# Designing a Binder Around a Tryptophan Pair

## The tryptophan pair and its surroundings

Two tryptophans, side by side in the chain, were the most distinctive feature of this target site. Tryptophan is large, flat and mostly nonpolar, so a binder can cover it with greasy or aromatic side chains. Here the pair had basic residues close by, which invited acidic partners.

The target was a mitomycin resistance protein from bacteria, or possibly one domain of it. The binder was a 75-residue minibinder built mainly from helices. Every structure and every verdict on binding below was computed by a structure prediction model, not measured at the bench.

Target sequence: MAESTRRLGDLISIGPAMLRDFELLRIRSVVQLARQNPERMYSTLNRLTGKRQDPCVLDTFCAAVAQAKNPRLPAEQCAWWYWSKKRKTGKK

Starting binder: SPNDEYYELFRGEGMEEAFEELFEDFLEEYGGRRDRRLFRRYARRVVDRNFDGSRALRRRVLRELLRRFDRAVRQ

The predicted pose of the binder on its target:
Amino acid sequence: MAESTRRLGDLISIGPAMLRDFELLRIRSVVQLARQNPERMYSTLNRLTGKRQDPCVLDTFCAAVAQAKNPRLPAEQCAWWYWSKKRKTGKK
Amino acid sequence: SPNDEYYELFRGEGMEEAFEELFEDFLEEYGGRRDRRLFRRYARRVVDRNFDGSRALRRRVLRELLRRFDRAVRQ
């Protein structure tokens, strides 16, 4: 059996709209995604679409990038609401 | 499978946590407005981005979020 490479669609909590966003951002592989900065992805998407995206979009990008970097990421950190909470309780 | 673990988390304590984070963001974005139709539209966008399940499952998640919204605004 060939060793498989994860596709973007294999990522946990990534729905159809997020996959379309990856296409807009020209992110086509998990390897590419692992090298991205979630805040930069968010700002780029806002620019490309001409509107400010919901805050949870940034949180979902954080979850996606974290999964791309670690195929064994704990399920808790695959959830966008983990990152939403972290964003709101961050040191600022 | 990873999706099974995520789904179980979302159905358990994760549903409450997801609602709390979503509701807080919603209120901030909409100036504290507790409008059910606006929340439904907002929540649907989130569910469509973050849930790789069937349409039936996504509708169920949305109903659960709306139930929690209705409870929260009855205060």
């Amino acid at each position: 059996m060939a060793e498989s490479t994860r596709r973007l669609g294999d990522l946990i909590s990534i729905g159809p709209a997020m996959l379309r966003d990856f296409e807009l951002l020209r992110i086509r592989s998990v390897v590419q995604l692992a090298r991205q900065n979630p805040e930069r992805m968010y700002s780029t998407l806002n620019r490309l679409t001409g509107k400010r995206q919901d805050p949870c979009v940034l949180d979902t990008f954080c979850a996606a990038v974290a999964q791309a970097k670690n195929p064994r990421l704990p399920a808790e950190q695959c959830a966008w609401w983990y990152w939403s909470k972290k964003r709101k309780t961050g040191k600022k | 499978s990873p999706n099974d673990e995520y789904y179980e988390l979302f159905r358990g304590e994760g549903m409450e946590e997801a609602f709390e984070e979503l509701f807080e963001d919603f209120l901030e974005e909409y100036g504290g407005r507790r409008d059910r139709r606006l929340f439904r539209r907002y929540a649907r966008r989130v569910v469509d981005r973050n849930f790789d399940g069937s349409r039936a499952l996504r509708r169920r998640v949305l109903r659960e979020l709306l139930r929690r919204f209705d409870r929260a605004v009855r205060q």

The tryptophans were the target's Trp80 and Trp81, and the basic residues were its Lys85, Arg87 and Lys88. In the starting model, binder helices 1 and 2 covered the tryptophans, helix 2 also carried acids toward the basic patch, and helix 3 lay near target residues Ala17, Asp54 and Thr60.

Each mutant carried two replacements and was compared with the running best, the design that all new replacements were built on. Only a mutant predicted to bind better took over that role.

## Helix 2 between Trp80 and Lys88

The first mutant combined Leu22 to Phe with Glu24 to Asp, both on binder helix 2. It was predicted to weaken binding greatly, so the starting design remained the running best. Leu22 had packed against the target's Trp80, and Phe22 still did. Glu24 had formed a salt bridge with the target's Lys88, whereas Asp24 hardly reached it. Asp has the same charge on a shorter side chain, so lost reach probably contributed, though the pair was never separated.

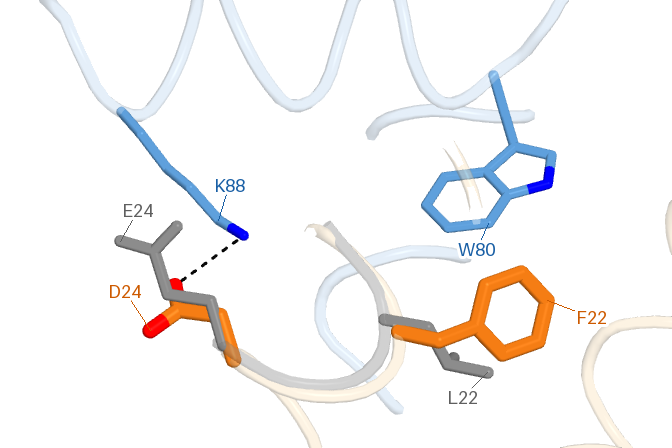
Glu24 to Asp and Leu22 to Phe beside the target's Trp80 and Lys88, with the old side chains gray, the new ones orange and the target's residues blue. Dashes in these pictures mark polar contacts in a single prediction; the description keeps to bonds found in a majority of the models.

## Helix 3 beside Ala17

Next came Val47 to Ala and Asp48 to Glu on binder helix 3. This mutant was predicted to strengthen binding and became the running best. Position 47 had no steady target contact before or after. Position 48 gained a hydrogen bond between its backbone and that of the target's Ala17. Nearby, binder Arg49 gained a salt bridge with the target's Asp54, and binder Asn50 a hydrogen bond to the backbone of the target's Ser13. The benefit may have come from a slightly better seating of helix 3, but the contacts could not say which replacement mattered.

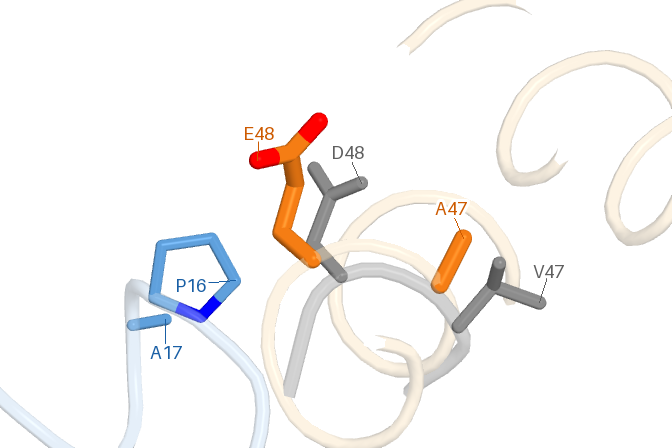
Asp48 to Glu and Val47 to Ala near the target's Pro16 and Ala17.

## The basic patch and Asp54

A mutant with Asp25 to Ser on helix 2 and Tyr42 to Phe on helix 3 was predicted to weaken binding by a wide margin, and it was set aside. Asp25 had packed on the target's Pro55 and made salt bridges with its Arg87 and Lys88, despite sitting close to the like-charged Asp59. Ser25 kept only a hydrogen bond to Lys88. Phe42 still packed on the target's Asp54 and added Cys56. The likeliest cost was the negative charge missing from position 25, since serine is neutral.

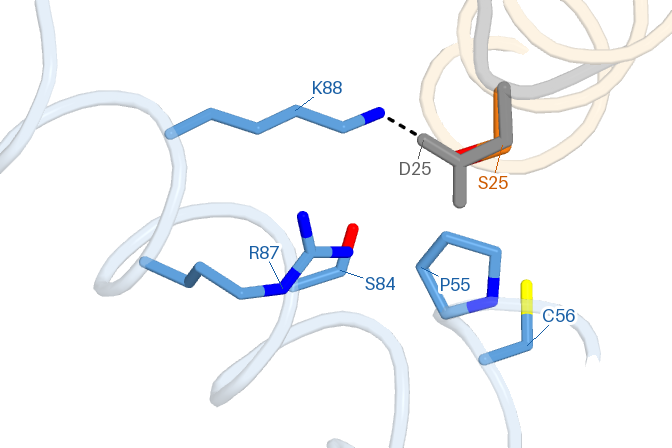
Asp25 to Ser near the target's Pro55, Cys56, Ser84, Arg87 and Lys88.

The following mutant paired Gly14 to Asn on helix 2 with Val46 to Thr on helix 3. Predicted binding was essentially unchanged, and the running best stayed in place. Gly14 had only grazed the target's Trp81, while Asn14 packed on it. Position 46 packed on Trp80 either way, as might be expected from two side chains of similar size. Binder Leu9 and Glu17 each lost a contact with Trp81, which may have offset the gain.

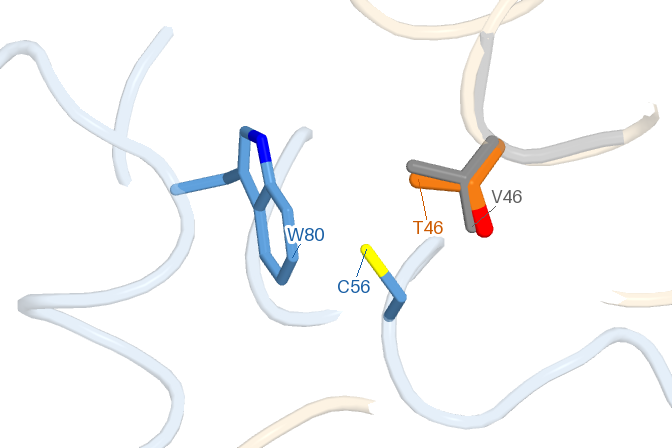
Val46 to Thr beside the target's Cys56 and Trp80.

Glu21 to Lys and Asp25 to Trp, both on helix 2, were then tried together. The mutant was predicted to weaken binding and was not kept. Glu21 had packed on the target's Ser84 and Lys85 and held Lys88 through a salt bridge and a backbone hydrogen bond; Lys21 kept only Ser84. Trp25 packed on the target's Asp54 and Pro55, but the salt bridges to Arg87 and Lys88 were gone. Two acids had been removed from a basic patch, and one had become a positive charge, which probably suited it poorly.

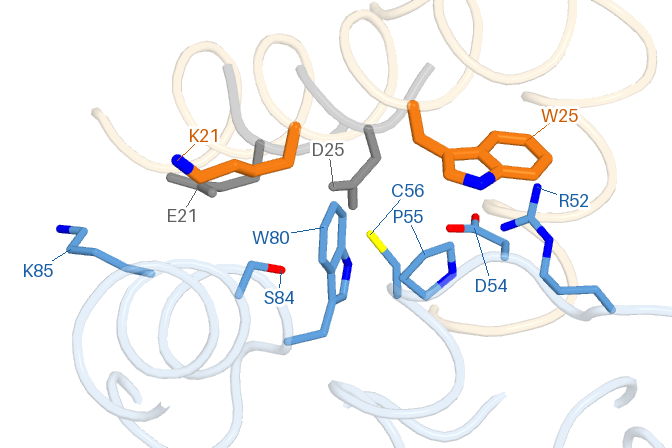
Glu21 to Lys and Asp25 to Trp among the target's Arg52, Asp54, Pro55, Cys56, Trp80, Ser84 and Lys85.

## Helix 1 and the Arg52 to Asp54 loop

Tyr6 to Phe on helix 1 came with Glu29 to Phe on helix 2. Together they were predicted to strengthen binding, and this mutant became the running best. Tyr6 had packed on the target's Ile12, Ser13, Ala79 and Trp81; Phe6 kept all four and added Trp80. Glu29 had made a salt bridge with the target's Arg52, which Phe29 exchanged for packing on Arg52, Gln53 and Asp54. Broader aromatic packing may explain the gain, although the two positions could not be credited separately.

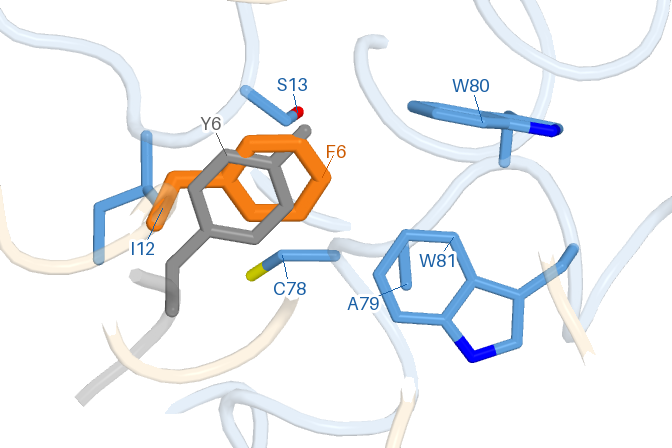
Tyr6 to Phe amid the target's Ile12, Ser13, Cys78, Ala79, Trp80 and Trp81.

## Helix 2 over the tryptophans

The next mutant carried Glu17 to Ala and Leu22 to Ile. It was predicted to weaken binding, leaving the running best as it was. Glu17 had packed on the target's Trp81 and Lys85 and formed a salt bridge with Lys85; Ala17 of the binder hardly met either. Leu22 had packed on the target's Cys56 and Trp80, and Ile22 kept only Trp80. Alanine has neither the charge nor the length of glutamate, which probably accounted for part of the loss.

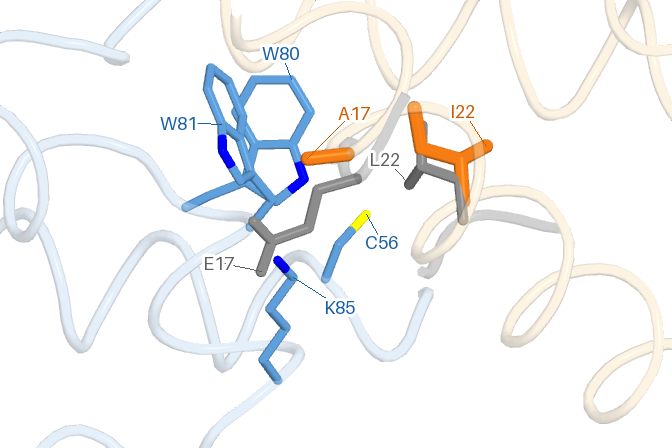
Glu17 to Ala and Leu22 to Ile by the target's Cys56, Trp80, Trp81 and Lys85.

## Helix 3 and the loop after it

Asp25 to Glu on helix 2 was combined with Asn50 to Met at the end of helix 3. The mutant was predicted to weaken binding severely and was dropped. Glu25 kept the salt bridges to the target's Arg87 and Lys88, so lost charge could not explain the result. Asn50 had used its side chain to hydrogen-bond the backbone of the target's Ser13, and had also bonded to Thr60. Met50 reached Ser13 only through its own backbone, while packing on Cys56, Thr60 and Trp80. Its nonpolar side chain could not replace those polar bonds, a plausible cause of the drop.

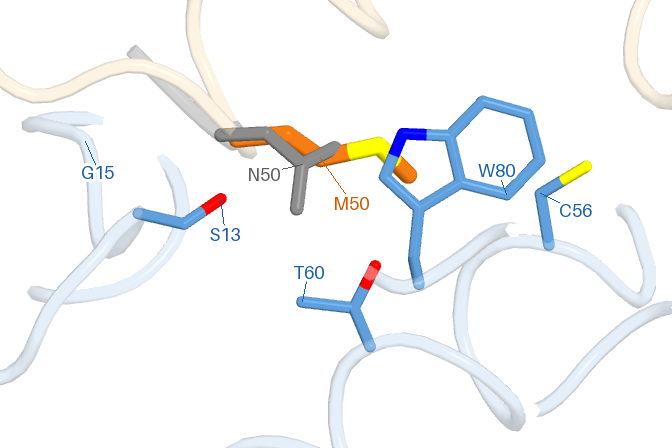
Asn50 to Met near the target's Ser13, Gly15, Cys56, Thr60 and Trp80.

Gly14 to Asn and Val46 to Thr then returned, now on the newer running best. Once more predicted binding barely moved, and nothing was carried forward. Asn14 again packed on the target's Trp81, and Thr46 again kept Trp80. Both backgrounds tolerated the pair without profiting from it.

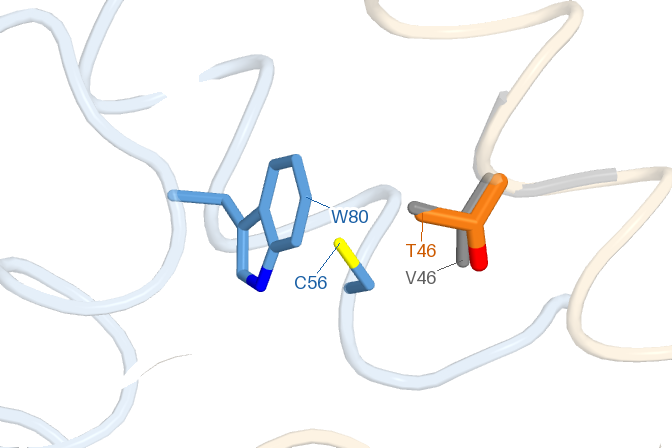
Val46 to Thr beside the target's Cys56 and Trp80, in the newer background.

Arg41 to Ala on helix 3 and Asp52 to Ala in the loop after it made up the next mutant. It was predicted to bind about as well as the running best, which was retained. Position 41 had no steady target contact in either version. Asp52 had only brushed the target's Gly9, Ile14 and Gly15, and Ala52 touched its surroundings just as lightly. With so little contact at stake, a neutral result was unsurprising.

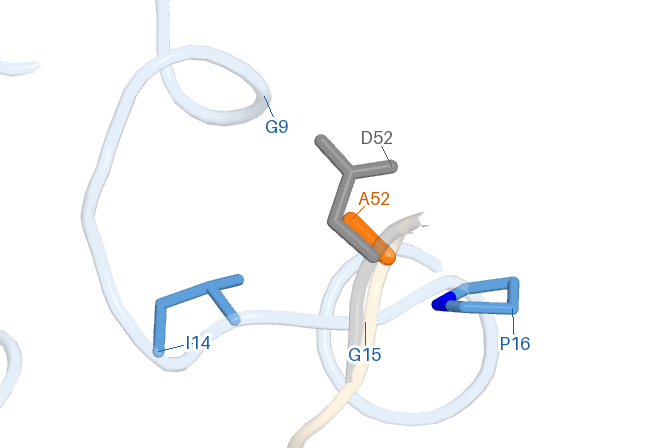
Asp52 to Ala near the target's Gly9, Ile14, Gly15 and Pro16.

Arg49 to Tyr and Asn50 to Leu changed two neighbors on helix 3. This mutant was predicted to weaken binding greatly and went no further. Arg49 had made a salt bridge with the target's Asp54, shared a backbone hydrogen bond with Gly15, and packed on Met18, Val57 and Thr60. Tyr49 instead packed on Ala17, Met18 and Asp21, with a hydrogen bond to Asp21. Leu50 packed on Thr60 and Trp80 but lost both of asparagine's hydrogen bonds. Losing a positive charge and a polar side chain together probably hurt.

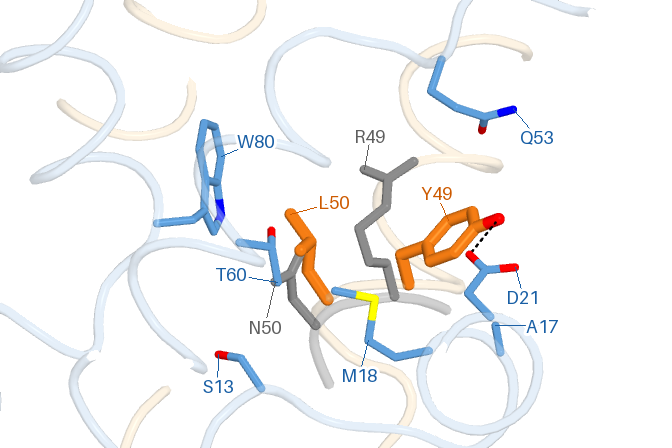
Arg49 to Tyr and Asn50 to Leu around the target's Ser13, Ala17, Met18, Asp21, Gln53, Thr60 and Trp80.

## Trp80, Trp81 and the basic edge

Leu22 to Ile reappeared, this time with Tyr42 to Phe. The mutant was predicted to weaken binding, and the running best held its place. Ile22 again lost the target's Cys56 while keeping Trp80. Phe42 packed on Asp54 just as Tyr42 had. Isoleucine matches leucine in size and greasiness but branches differently, so shape may have mattered at position 22.

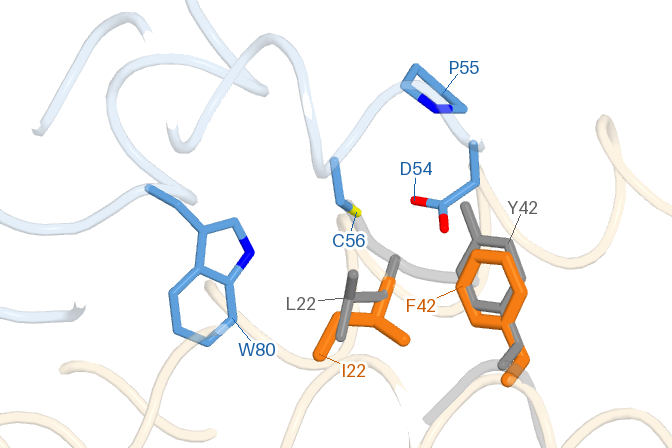
Leu22 to Ile and Tyr42 to Phe near the target's Asp54, Pro55, Cys56 and Trp80.

Leu9 to Asp on helix 1 joined Glu21 to Asp on helix 2. The combination was predicted to weaken binding and was discarded. Leu9 had packed on the target's Ala75 and Trp81, whereas Asp9 had no steady contact. Asp21 kept its salt bridge and backbone hydrogen bond to Lys88 and added a salt bridge with Lys85, but lost its packing on Trp81. A small charged side chain was probably a poor substitute for leucine against a tryptophan.

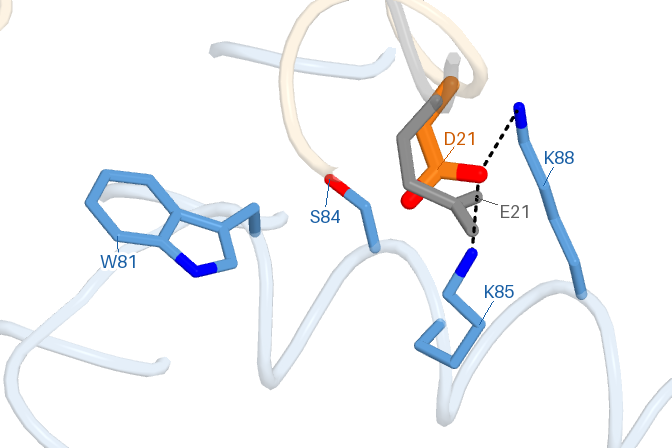
Glu21 to Asp near the target's Trp81, Ser84, Lys85 and Lys88.

Phe6 to Leu and Arg49 to Ala formed another mutant. It was predicted to weaken binding and was not adopted. Leu6 kept the target's Ser13, Ala79 and Trp81 but lost Ile12 and Trp80. Ala49 retained only the backbone hydrogen bond with Gly15, giving up the salt bridge with Asp54 and all of arginine's packing. Both new side chains were smaller, which fits the lost contacts, but their shares of the effect remained unknown.

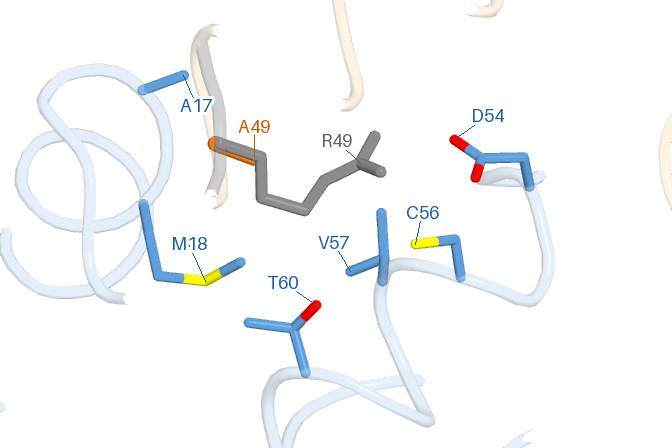
Arg49 to Ala near the target's Ala17, Met18, Asp54, Cys56, Val57 and Thr60.

Leu9 to Tyr was tested alongside Asp52 to His. Predicted binding stayed about level, so the running best was unchanged. Tyr9 still packed on the target's Trp81 and traded Ala75 for Glu76. His52 brushed the target as lightly as Asp52 had. An aromatic ring can also cover tryptophan, which may be why position 9 accepted tyrosine.

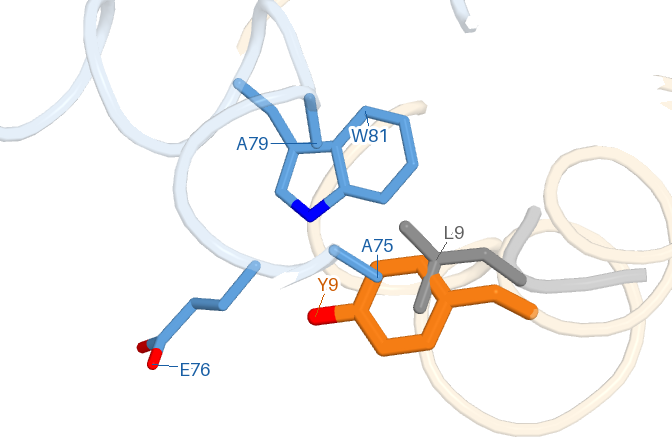
Leu9 to Tyr by the target's Ala75, Glu76, Ala79 and Trp81.

## Pro16 and the outer end of helix 2

Leu22 to Ile was next paired with Arg58 to Trp on helix 4. The mutant was predicted to weaken binding greatly and was rejected. Ile22 lost Cys56 as before. Arg58 had scarcely met the target's Pro16, while Trp58 packed on it. That added contact did not explain so large a drop.

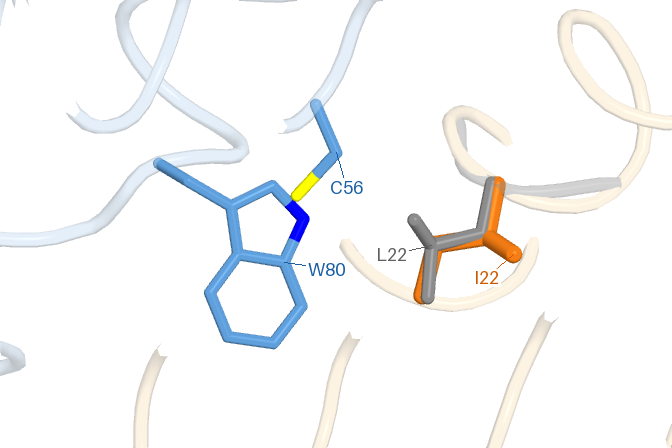
Leu22 to Ile beside the target's Cys56 and Trp80.

Ala18 to Leu and Phe29 to Ile, both on helix 2, were combined. This mutant too was predicted to weaken binding strongly, and the running best stood. Leu18 packed on the target's Trp80 and Trp81, as Ala18 had. Ile29 lost Arg52, Gln53 and Asp54 and packed on Pro55 instead. Binder Phe6 and Phe10 also lost Trp80. The smaller, nonaromatic side chain at position 29 may have been at fault, but a bulkier residue 18 could have contributed.

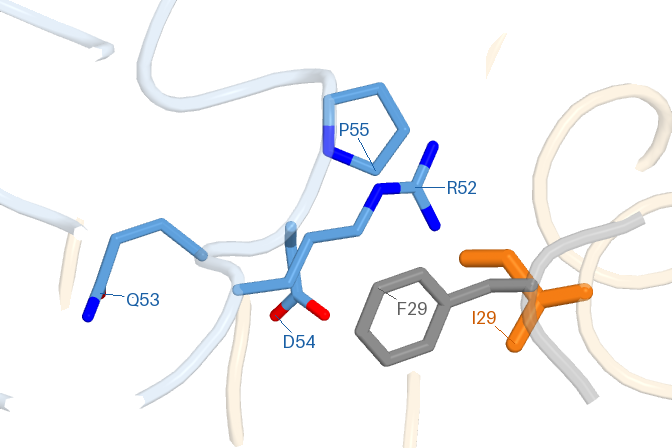
Phe29 to Ile near the target's Arg52, Gln53, Asp54 and Pro55.

## The assembled interface

The overall best was the mutant that added Tyr6 to Phe and Glu29 to Phe to the earlier Val47 to Ala and Asp48 to Glu. It was predicted to bind far more strongly than the starting design, with a confidently modelled interface.

Best design: SPNDEFYELFRGEGMEEAFEELFEDFLEFYGGRRDRRLFRRYARRVAERNFDGSRALRRRVLRELLRRFDRAVRQ

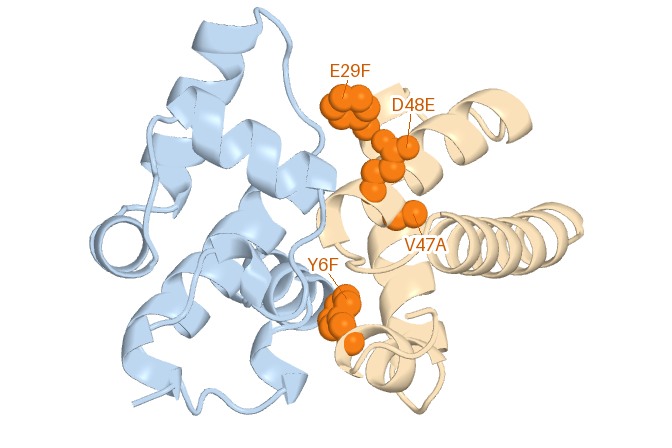
The whole final complex, with the target pale blue, the binder pale orange and the side chains that differ from the start shown as orange spheres.

## What this target wanted from a binder

The predictions favored a greasy cover over Trp80 and Trp81. Phe suited position 6, and Leu or Tyr served at position 9. Leu22 was the safest choice there: every mutant with Phe or Ile at that position was predicted to be weaker, though always alongside another replacement.

Near Lys85, Arg87 and Lys88, they favored acids: Glu at 17, 21 and 24, and Asp at 25. Charge alone was not a guarantee, since mutants with Asp24, Asp21 or Glu25 also fell, each with a second change.

On helix 3, Arg49 facing Asp54 and a polar Asn50 near Ser13 and Thr60 looked worth keeping. An aromatic Phe29 appeared to suit the Arg52 to Asp54 stretch. Positions 14, 41, 46 and 52 tolerated the replacements tried and offered little leverage.

The things to avoid were positive charge or lost acids at the basic patch, greasy side chains in place of Asn50, and trimming the residues that cover the tryptophans. Because replacements always came in pairs, these remained computed tendencies, best tested one position at a time.